A lysine stood out on one face of the phage head-tail adaptor, a positive charge among many acidic side chains and a few exposed hydrophobic ones. That face was the target site for a 92-residue minibinder.

Target sequence: MKIGKMDKRITLLRPIPSEDGYGGFHTDYEEEGKIWAQVIQTNYAEQEAQGTLMNREQLRLKIRPRKDIRRGWQFKLSGEIYEIETVDNTYRDSTTLIVHRYEQGV

Starting binder sequence: SRILRAMEQYKVKAVVDGEPPDRVFIDLDVTDEKGRTSRVYATFRRNKDGTYRMAIAQVVNRRAKKATRILLSLLQKPEQATELVAAVKAQQ

A model of the two together, with the target as the first chain:
């Protein structure tokens, strides 16, 4: 285990079903704690939306192994919110996350 | 202002968590009259005219349901968001 490479502190946010009939104006989360992560790759992918090119930050992170994180969880890193797209638990010594910077809110 | 009155009513504690060139990250703790508290991780983006808009509002550990909804509804208006950002930065 290479703890010295996990130098980023992230705050995990677990999405909560918040259906009171208000149409999802807000996504609710429960804070699941703060963990250490290693950012192993940063990419900037161009995405076209209605004829406009946009850059969307994507990260690959490594964290200590855990099985509770799902697609749709979020985390906060240095003020930025990221949304988890892919969780890879195939390795026993780590969990890998593919995430994008969250750009939309209420 | 309506947002400033709401901040007093709901004992809003606000901290700037970062300020890149095009946005401000603000952490808000919202407390209702029964002492229940919600946290909001908010991002306010700067418009070209100097106003702000709330681009992200992730509600965390929502315990003050009505107070949080009222506060966030006000912050949908750029004038109110701009007043909140100005007030929080002035306290820094």
């Amino acid at each position: 285990m290479k703890i010295g490479k996990m130098d980023k502190r992230i705050t995990l946010l677990r999405p909560i079903p918040s259906e009171d009939g208000y149409g999802g104006f807000h996504t609710d989360y429960e804070e699941e704690g703060k963990i250490w992560a290693q950012v192993i790759q940063t990419n900037y992918a161009e995405q076209e939306a209605q004829g406009t090119l946009m850059n969307r930050e994507q990260l690959r992170l490594k964290i200590r192994p855990r099985k509770d994180i799902r697609r749709g969880w979020q985390f906060k890193l240095s003020g930025e919110i990221y949304e988890i797209e892919t969780v890879d638990n195939t390795y026993r010594d780590s969990t890998t996350l593919i995430v994008h910077r969250y750009e939309q809110g209420v | 202002s309506r947002i400033l009155r709401a901040m007093e009513q709901y004992k809003v504690k606000a901290v700037v968590d970062g300020e890149p060139p095009d946005r401000v990250f603000i952490d808000l703790d919202v407390t209702d009259e029964k002492g229940r508290t919600s946290r909001v991780y908010a991002t306010f983006r700067r418009n070209k005219d100097g106003t702000y808009r709330m681009a992200i509002a992730q509600v965390v550990n929502r315990r003050a349901k009505k107070a949080t909804r009222i506060l966030l509804s006000l912050l949908q208006k750029p004038e109110q968001a701009t007043e909140l950002v100005a007030a929080v930065k002035a306290q820094q």

The structures and outcomes below all came from computation, and none was checked by experiment.

In the starting model, the target's lysine, K76, formed salt bridges with binder D17 and D27. The binder's fourth strand and the following loop ran alongside target residues D28 to E31. Each design was made from the incumbent, the best design so far, and compared with it.

## Design 1: R62E

With R62E, the binder was predicted to bind more weakly than the incumbent. Loop residue R62 had formed a salt bridge with target D28, and glutamate put a like charge there instead, a probable source of repulsion. Binder V59 also lost its backbone hydrogen bond to target Y29. The starting design remained the incumbent.

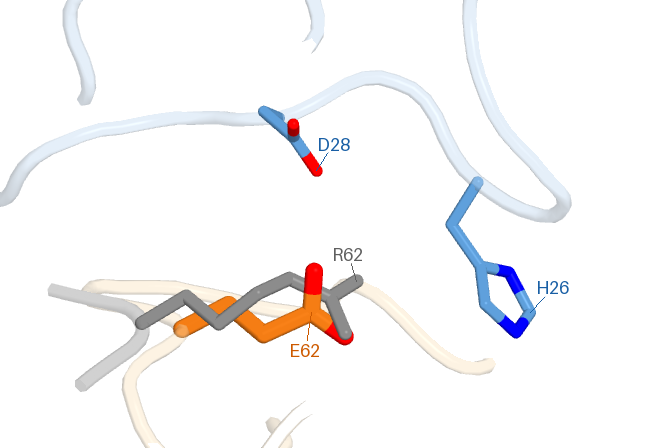
R62E near target H26 and D28, with the old side chain gray, the new one orange and target residues blue. In every panel, a dashed line is a polar contact in that particular model; a bond that most other predictions lack is treated as absent in the text.

## Design 2: N61S

Once N61S was made, the binder was expected to grip far more loosely. Loop residue N61 had paired its backbone with that of target Y29 and hydrogen-bonded to the backbone of target E31. The variant could not be placed reliably on the target, so its contacts were unknown. Serine may have been too short to reach as asparagine did. It was not kept.

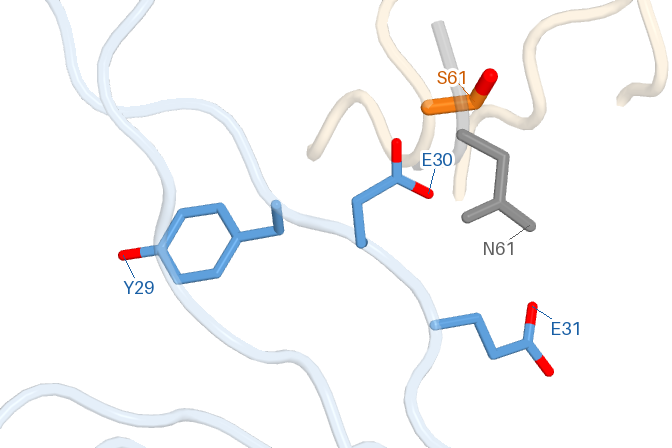
N61S beside target Y29, E30 and E31.

## Design 3: F25H

The F25H variant was modelled as binding more tightly than the incumbent. On the binder's second strand, F25 had rested against target G79 and E80. Histidine still lay against G79 but added hydrogen bonds to its backbone and to E80. A ring with polar nitrogens appeared to suit this loop edge better than a pure hydrocarbon. This design became the incumbent.

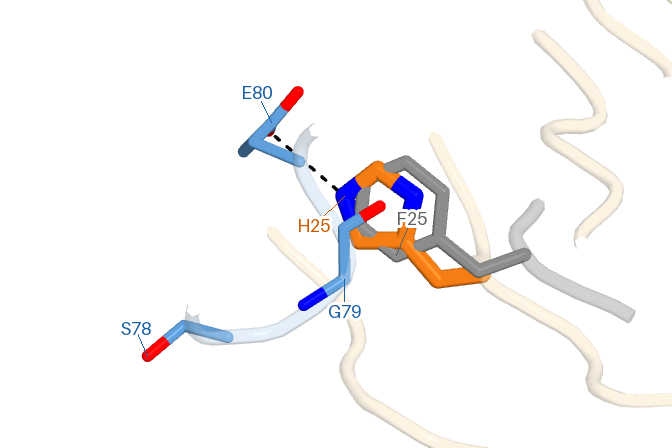
F25H beside target S78, G79 and E80.

## Design 4: H25F and P78E

Together, H25F and P78E gave weaker predicted binding. Phenylalanine again touched target G79 and E80 without hydrogen-bonding to them, and the binder shifted on the target. Binder position 78, in the third helix, had no lasting target contact as either residue. The result agreed with design 3, though an indirect effect of P78E could not be excluded. Neither substitution was kept.

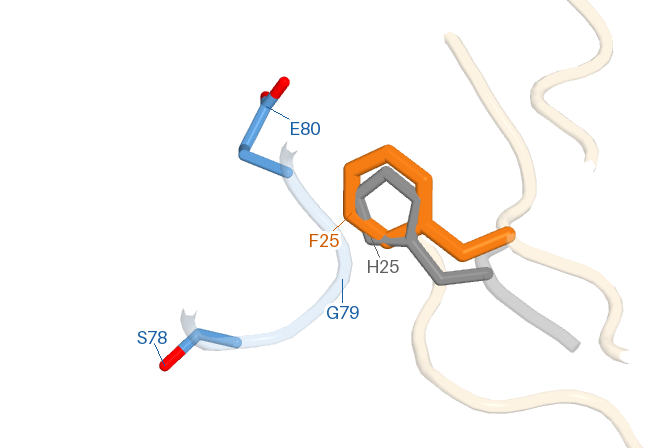
H25F beside target S78, G79 and E80.

## Design 5: H25F and V60I

With H25F and V60I in place, the computed grip was much looser, and no dependable binding arrangement emerged. V60, on the fourth strand, had nestled against target L13 and Y29. Phenylalanine at binder position 25 had allowed docking before, so suspicion fell on the bulkier isoleucine crowding this patch, but V60I was never tried alone. The incumbent stood.

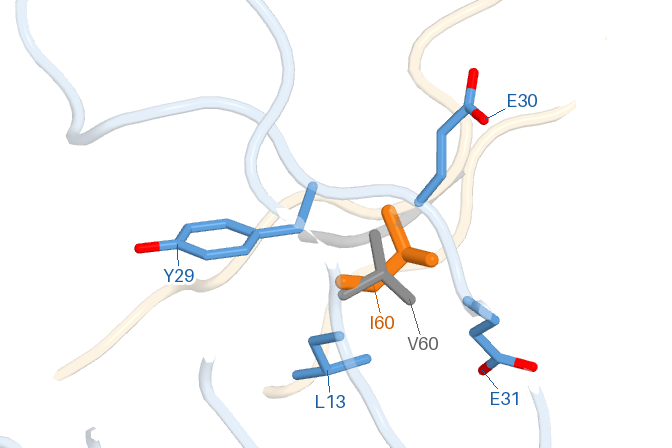
V60I among target L13, Y29, E30 and E31.

## Design 6: D27N and V59Q

The variant carrying D27N and V59Q was predicted to bind less tightly. On the second strand, neutral asparagine only brushed target K76, where aspartate had made a salt bridge. Binder position 59 merely grazed target Y29 before, and H26 and Y29 afterward. The lost charge pair was the likelier cause, although the substitutions were not separated. Both were dropped.

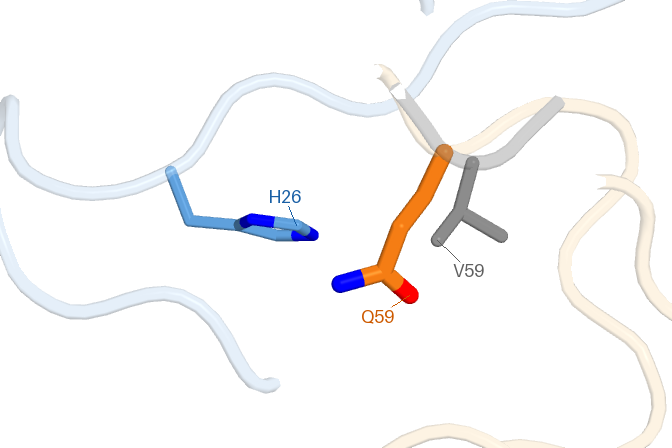
V59Q near target H26.

## Design 7: D17T and R23N

D17T with R23N produced a large fall in predicted binding. On the first strand, threonine gave up the salt bridge to target K76 and only skimmed K76, S78 and G79. On the second, asparagine lost the arginine's salt bridge to target E80, and binder H25 lost its hydrogen bond to the G79 backbone. Either substitution could have loosened the hold around this target loop, and neither was kept.

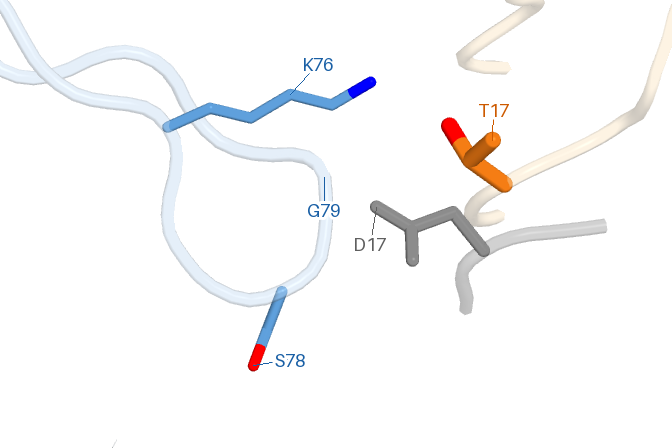
D17T near target K76, S78 and G79.

## Design 8: D17H and D27E

After D17H and D27E, the binder was expected to hold the target far more loosely, and its position became uncertain. Both aspartates had paired with target K76. Histidine largely removed the charge at one position, while glutamate kept it at the other on a longer side chain. Charge, reach or both may have mattered. The incumbent was unchanged.

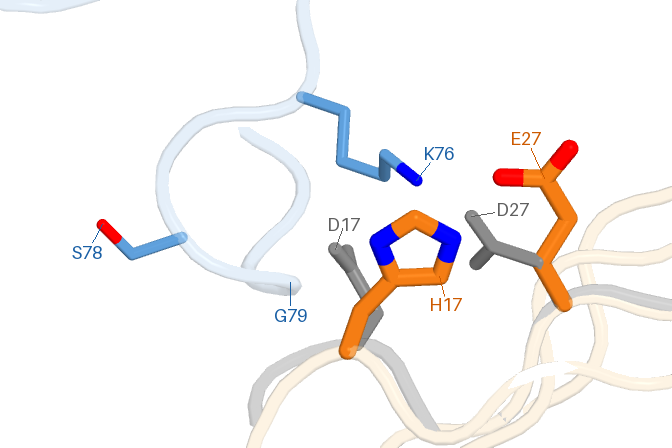
D17H and D27E near target K76, S78 and G79, with the variant laid onto the earlier design's pose.

## Design 9: R63L

The R63L variant was computed to bind much less tightly. Loop residue R63 had formed a salt bridge with target E30, whereas leucine found no lasting partner. With no other substitution present, this was good evidence that the arginine mattered, probably because it could both reach the carboxylate and offset its charge. Leucine was not kept.

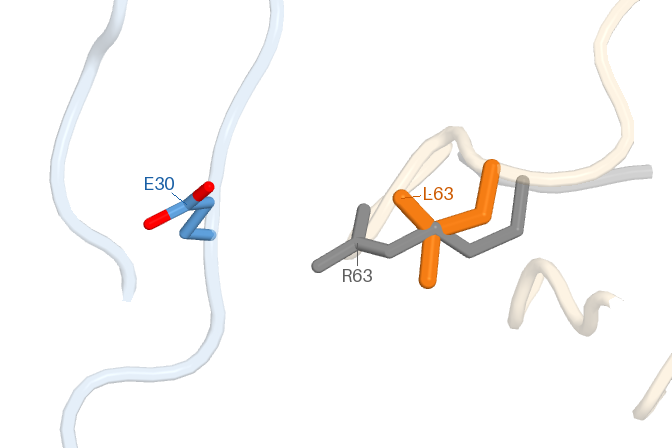
R63L near target E30.

## Design 10: R53S and R63Q

Combining R53S and R63Q weakened predicted binding sharply. R53, on the fourth strand, had only grazed target Q104, and serine lost that contact. Glutamine at position 63, polar but uncharged, failed to engage target E30, and binder R39 lost a salt bridge to target E31. The loss at position 63 echoed design 9, though R53S may have contributed. Both were discarded.

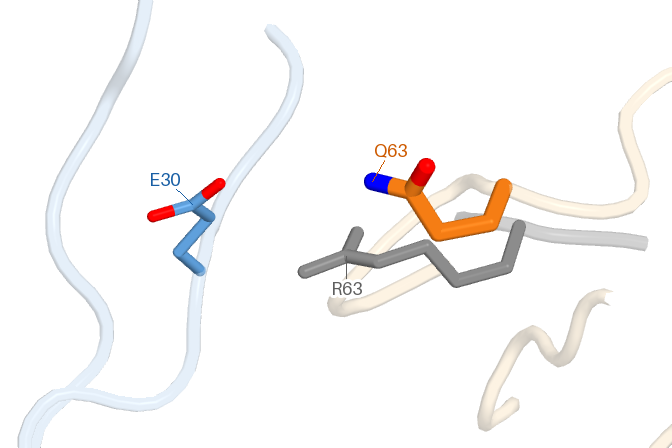
R63Q near target E30.

## Design 11: Y41M and R63K

Once Y41M and R63K were made, the modelled grip was far looser, with no trustworthy placement. Y41, on the third strand, had lain against target L13, K76 and I81 and hydrogen-bonded to E31. Methionine offered neither ring nor hydroxyl. Lysine kept the positive charge that had faced target E30, but the paired change left open whether it could replace arginine. The incumbent stayed.

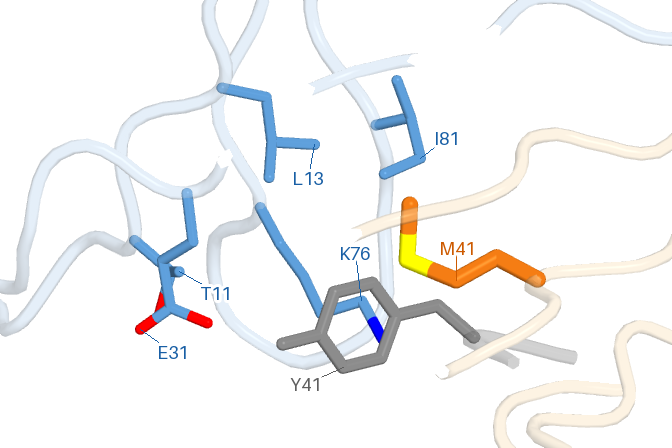
Y41M among target T11, L13, E31, K76 and I81.

## Design 12: D17N and N61D

The D17N and N61D variant was predicted to bind far less tightly and could not be docked with confidence. Both substitutions preserved shape while changing charge. The first removed an acid facing target K76. The second put an acid beside target E30 and E31 and removed the amide that had probably donated a hydrogen bond to the E31 backbone. Their shares were unresolved, and neither was kept.

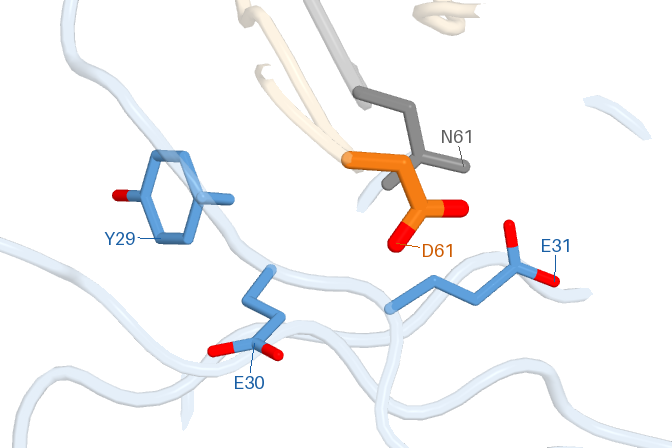
N61D beside target Y29, E30 and E31.

## Design 13: R23H

With R23H, predicted binding was about as strong as the incumbent's. Arginine had formed a salt bridge with target E80 while sitting close to the like charge of target R101. Histidine made only faint contact with E80, so a lost attraction may have been balanced by a relieved repulsion. This hinted that D17T had been the costlier substitution in design 7. R23 was retained.

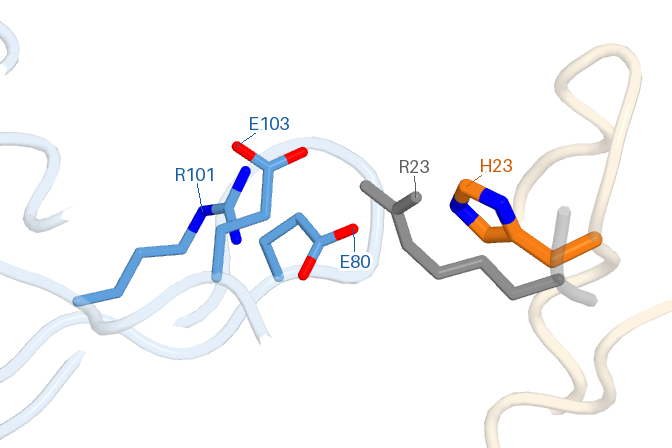
R23H near target E80, R101 and E103.

## Design 14: Y41E

After Y41E, the binder was expected to grip much more loosely, and no reliable complex was found. Glutamate replaced the ring that had covered target L13 and I81, and brought a negative charge toward the tyrosine's hydrogen-bond partner, target E31. Taken with design 11, this suggested a need for both aromatic bulk and a hydroxyl. Tyrosine stayed.

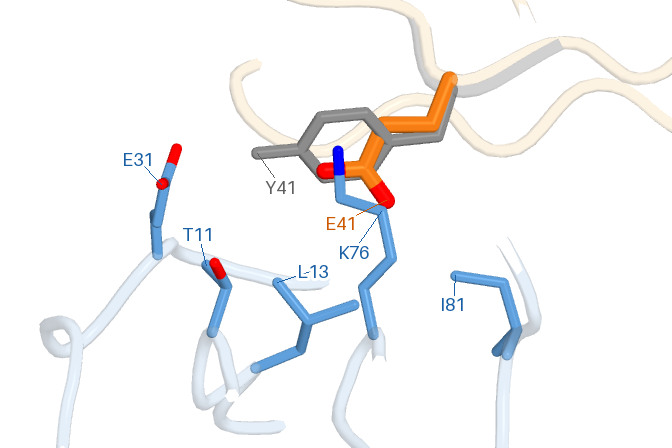
Y41E among target T11, L13, E31, K76 and I81, with the variant laid onto the earlier design's pose.

## Design 15: Q58N

The Q58N variant was modelled as binding about as well as the incumbent. On the fourth strand, the shorter amide preserved both the packing against target Y29 and the hydrogen bond to target Q74, which probably explained the tolerance. The substitution was not carried forward.

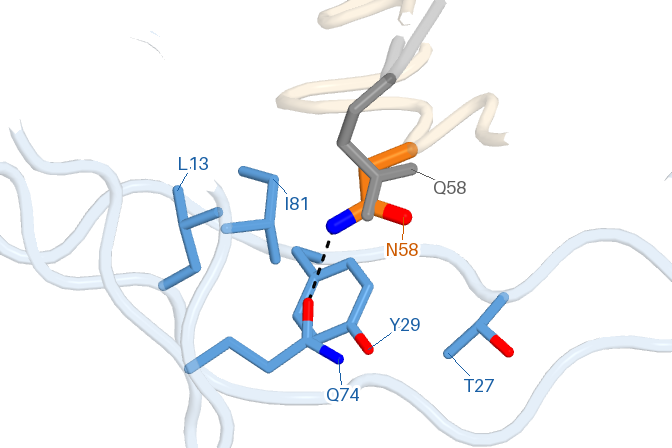
Q58N among target L13, T27, Y29, Q74 and I81.

## Design 16: R62Y and K65P

R62Y with K65P gave weaker computed binding. Tyrosine only brushed target D28 and E30, in place of the salt bridge to D28. In the binder's second helix, proline lost the lysine's salt bridge to target E19 and may also have strained the backbone. Both changes removed positive charge facing target acids, so neither could be singled out. They were not kept.

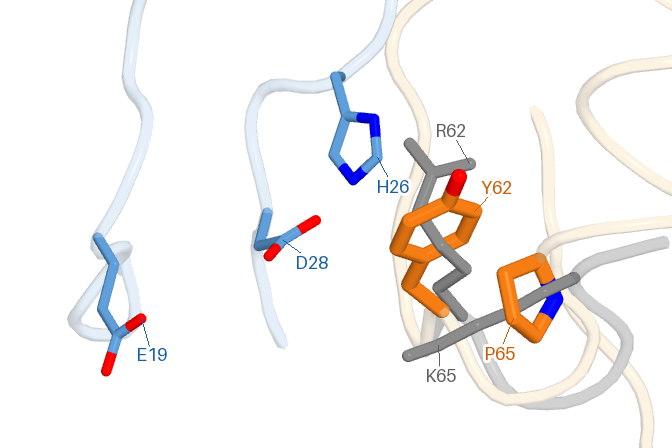
R62Y and K65P near target E19, H26 and D28.

## Design 17: H25W and Q58R

With H25W and Q58R, the binder was predicted to grip more tightly than the incumbent. Tryptophan spread across target S78, G79 and E80 and kept a hydrogen bond to E80, though not to the G79 backbone. Arginine preserved the contacts with target Y29 and Q74 and also reached I81. Binder R23 gained a salt bridge to target E103. Broader packing with polar contacts retained was a plausible explanation, but neither substitution could be credited alone. Both were carried forward.

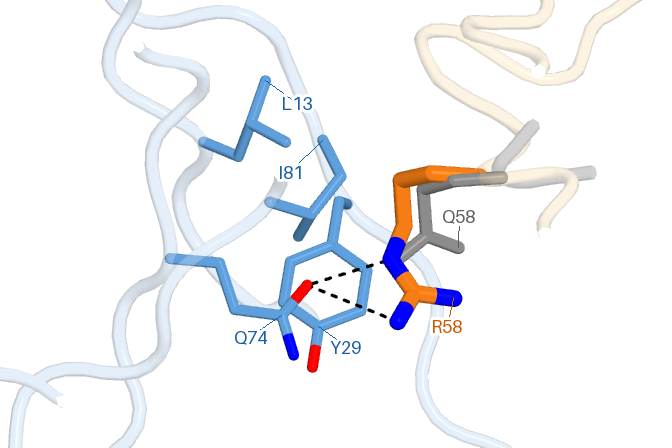
Q58R among target L13, Y29, Q74 and I81.

## What the target favored

Design 17 was the best overall. It differed from the start by F25W and Q58R, and was predicted to bind far better, with a confidently modelled interface.

Final binder sequence: SRILRAMEQYKVKAVVDGEPPDRVWIDLDVTDEKGRTSRVYATFRRNKDGTYRMAIARVVNRRAKKATRILLSLLQKPEQATELVAAVKAQQ

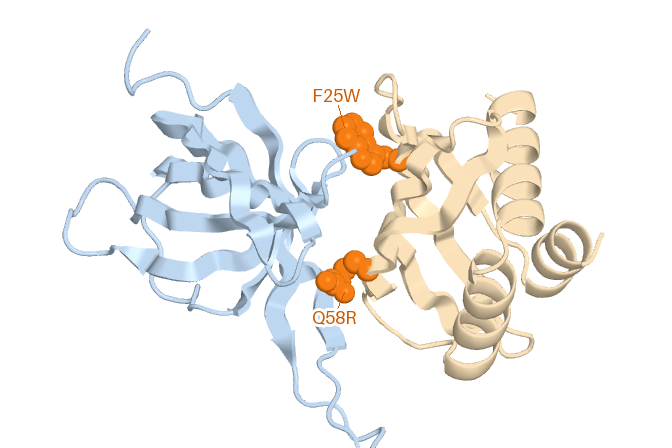
The final complex, with the target pale blue, the binder pale orange and side chains that differ from the start as orange spheres.

The predictions favored matching charges locally: binder D17 and D27 around target K76, R62 facing target D20 and D28, and R63 facing target E30. The clearest evidence was for the arginines, each of which was changed alone. In the center, the models favored Y41 for packing and a hydrogen bond to target E31, a compact V60 against target L13, and N61 against the target backbone.

There was more freedom at the edges. Binder position 25 did best with a ring able to hydrogen-bond to target E80. Position 58 accepted glutamine, asparagine or arginine, each reaching target Y29 and Q74, and position 23 tolerated histidine. The predictions argued against acids at binder positions 41 and 62, serine at 61 and uncharged residues at 63. Less certainly, because those substitutions came in pairs, they also argued against an acid at 61, extra bulk at 60 and removing either aspartate beside target K76.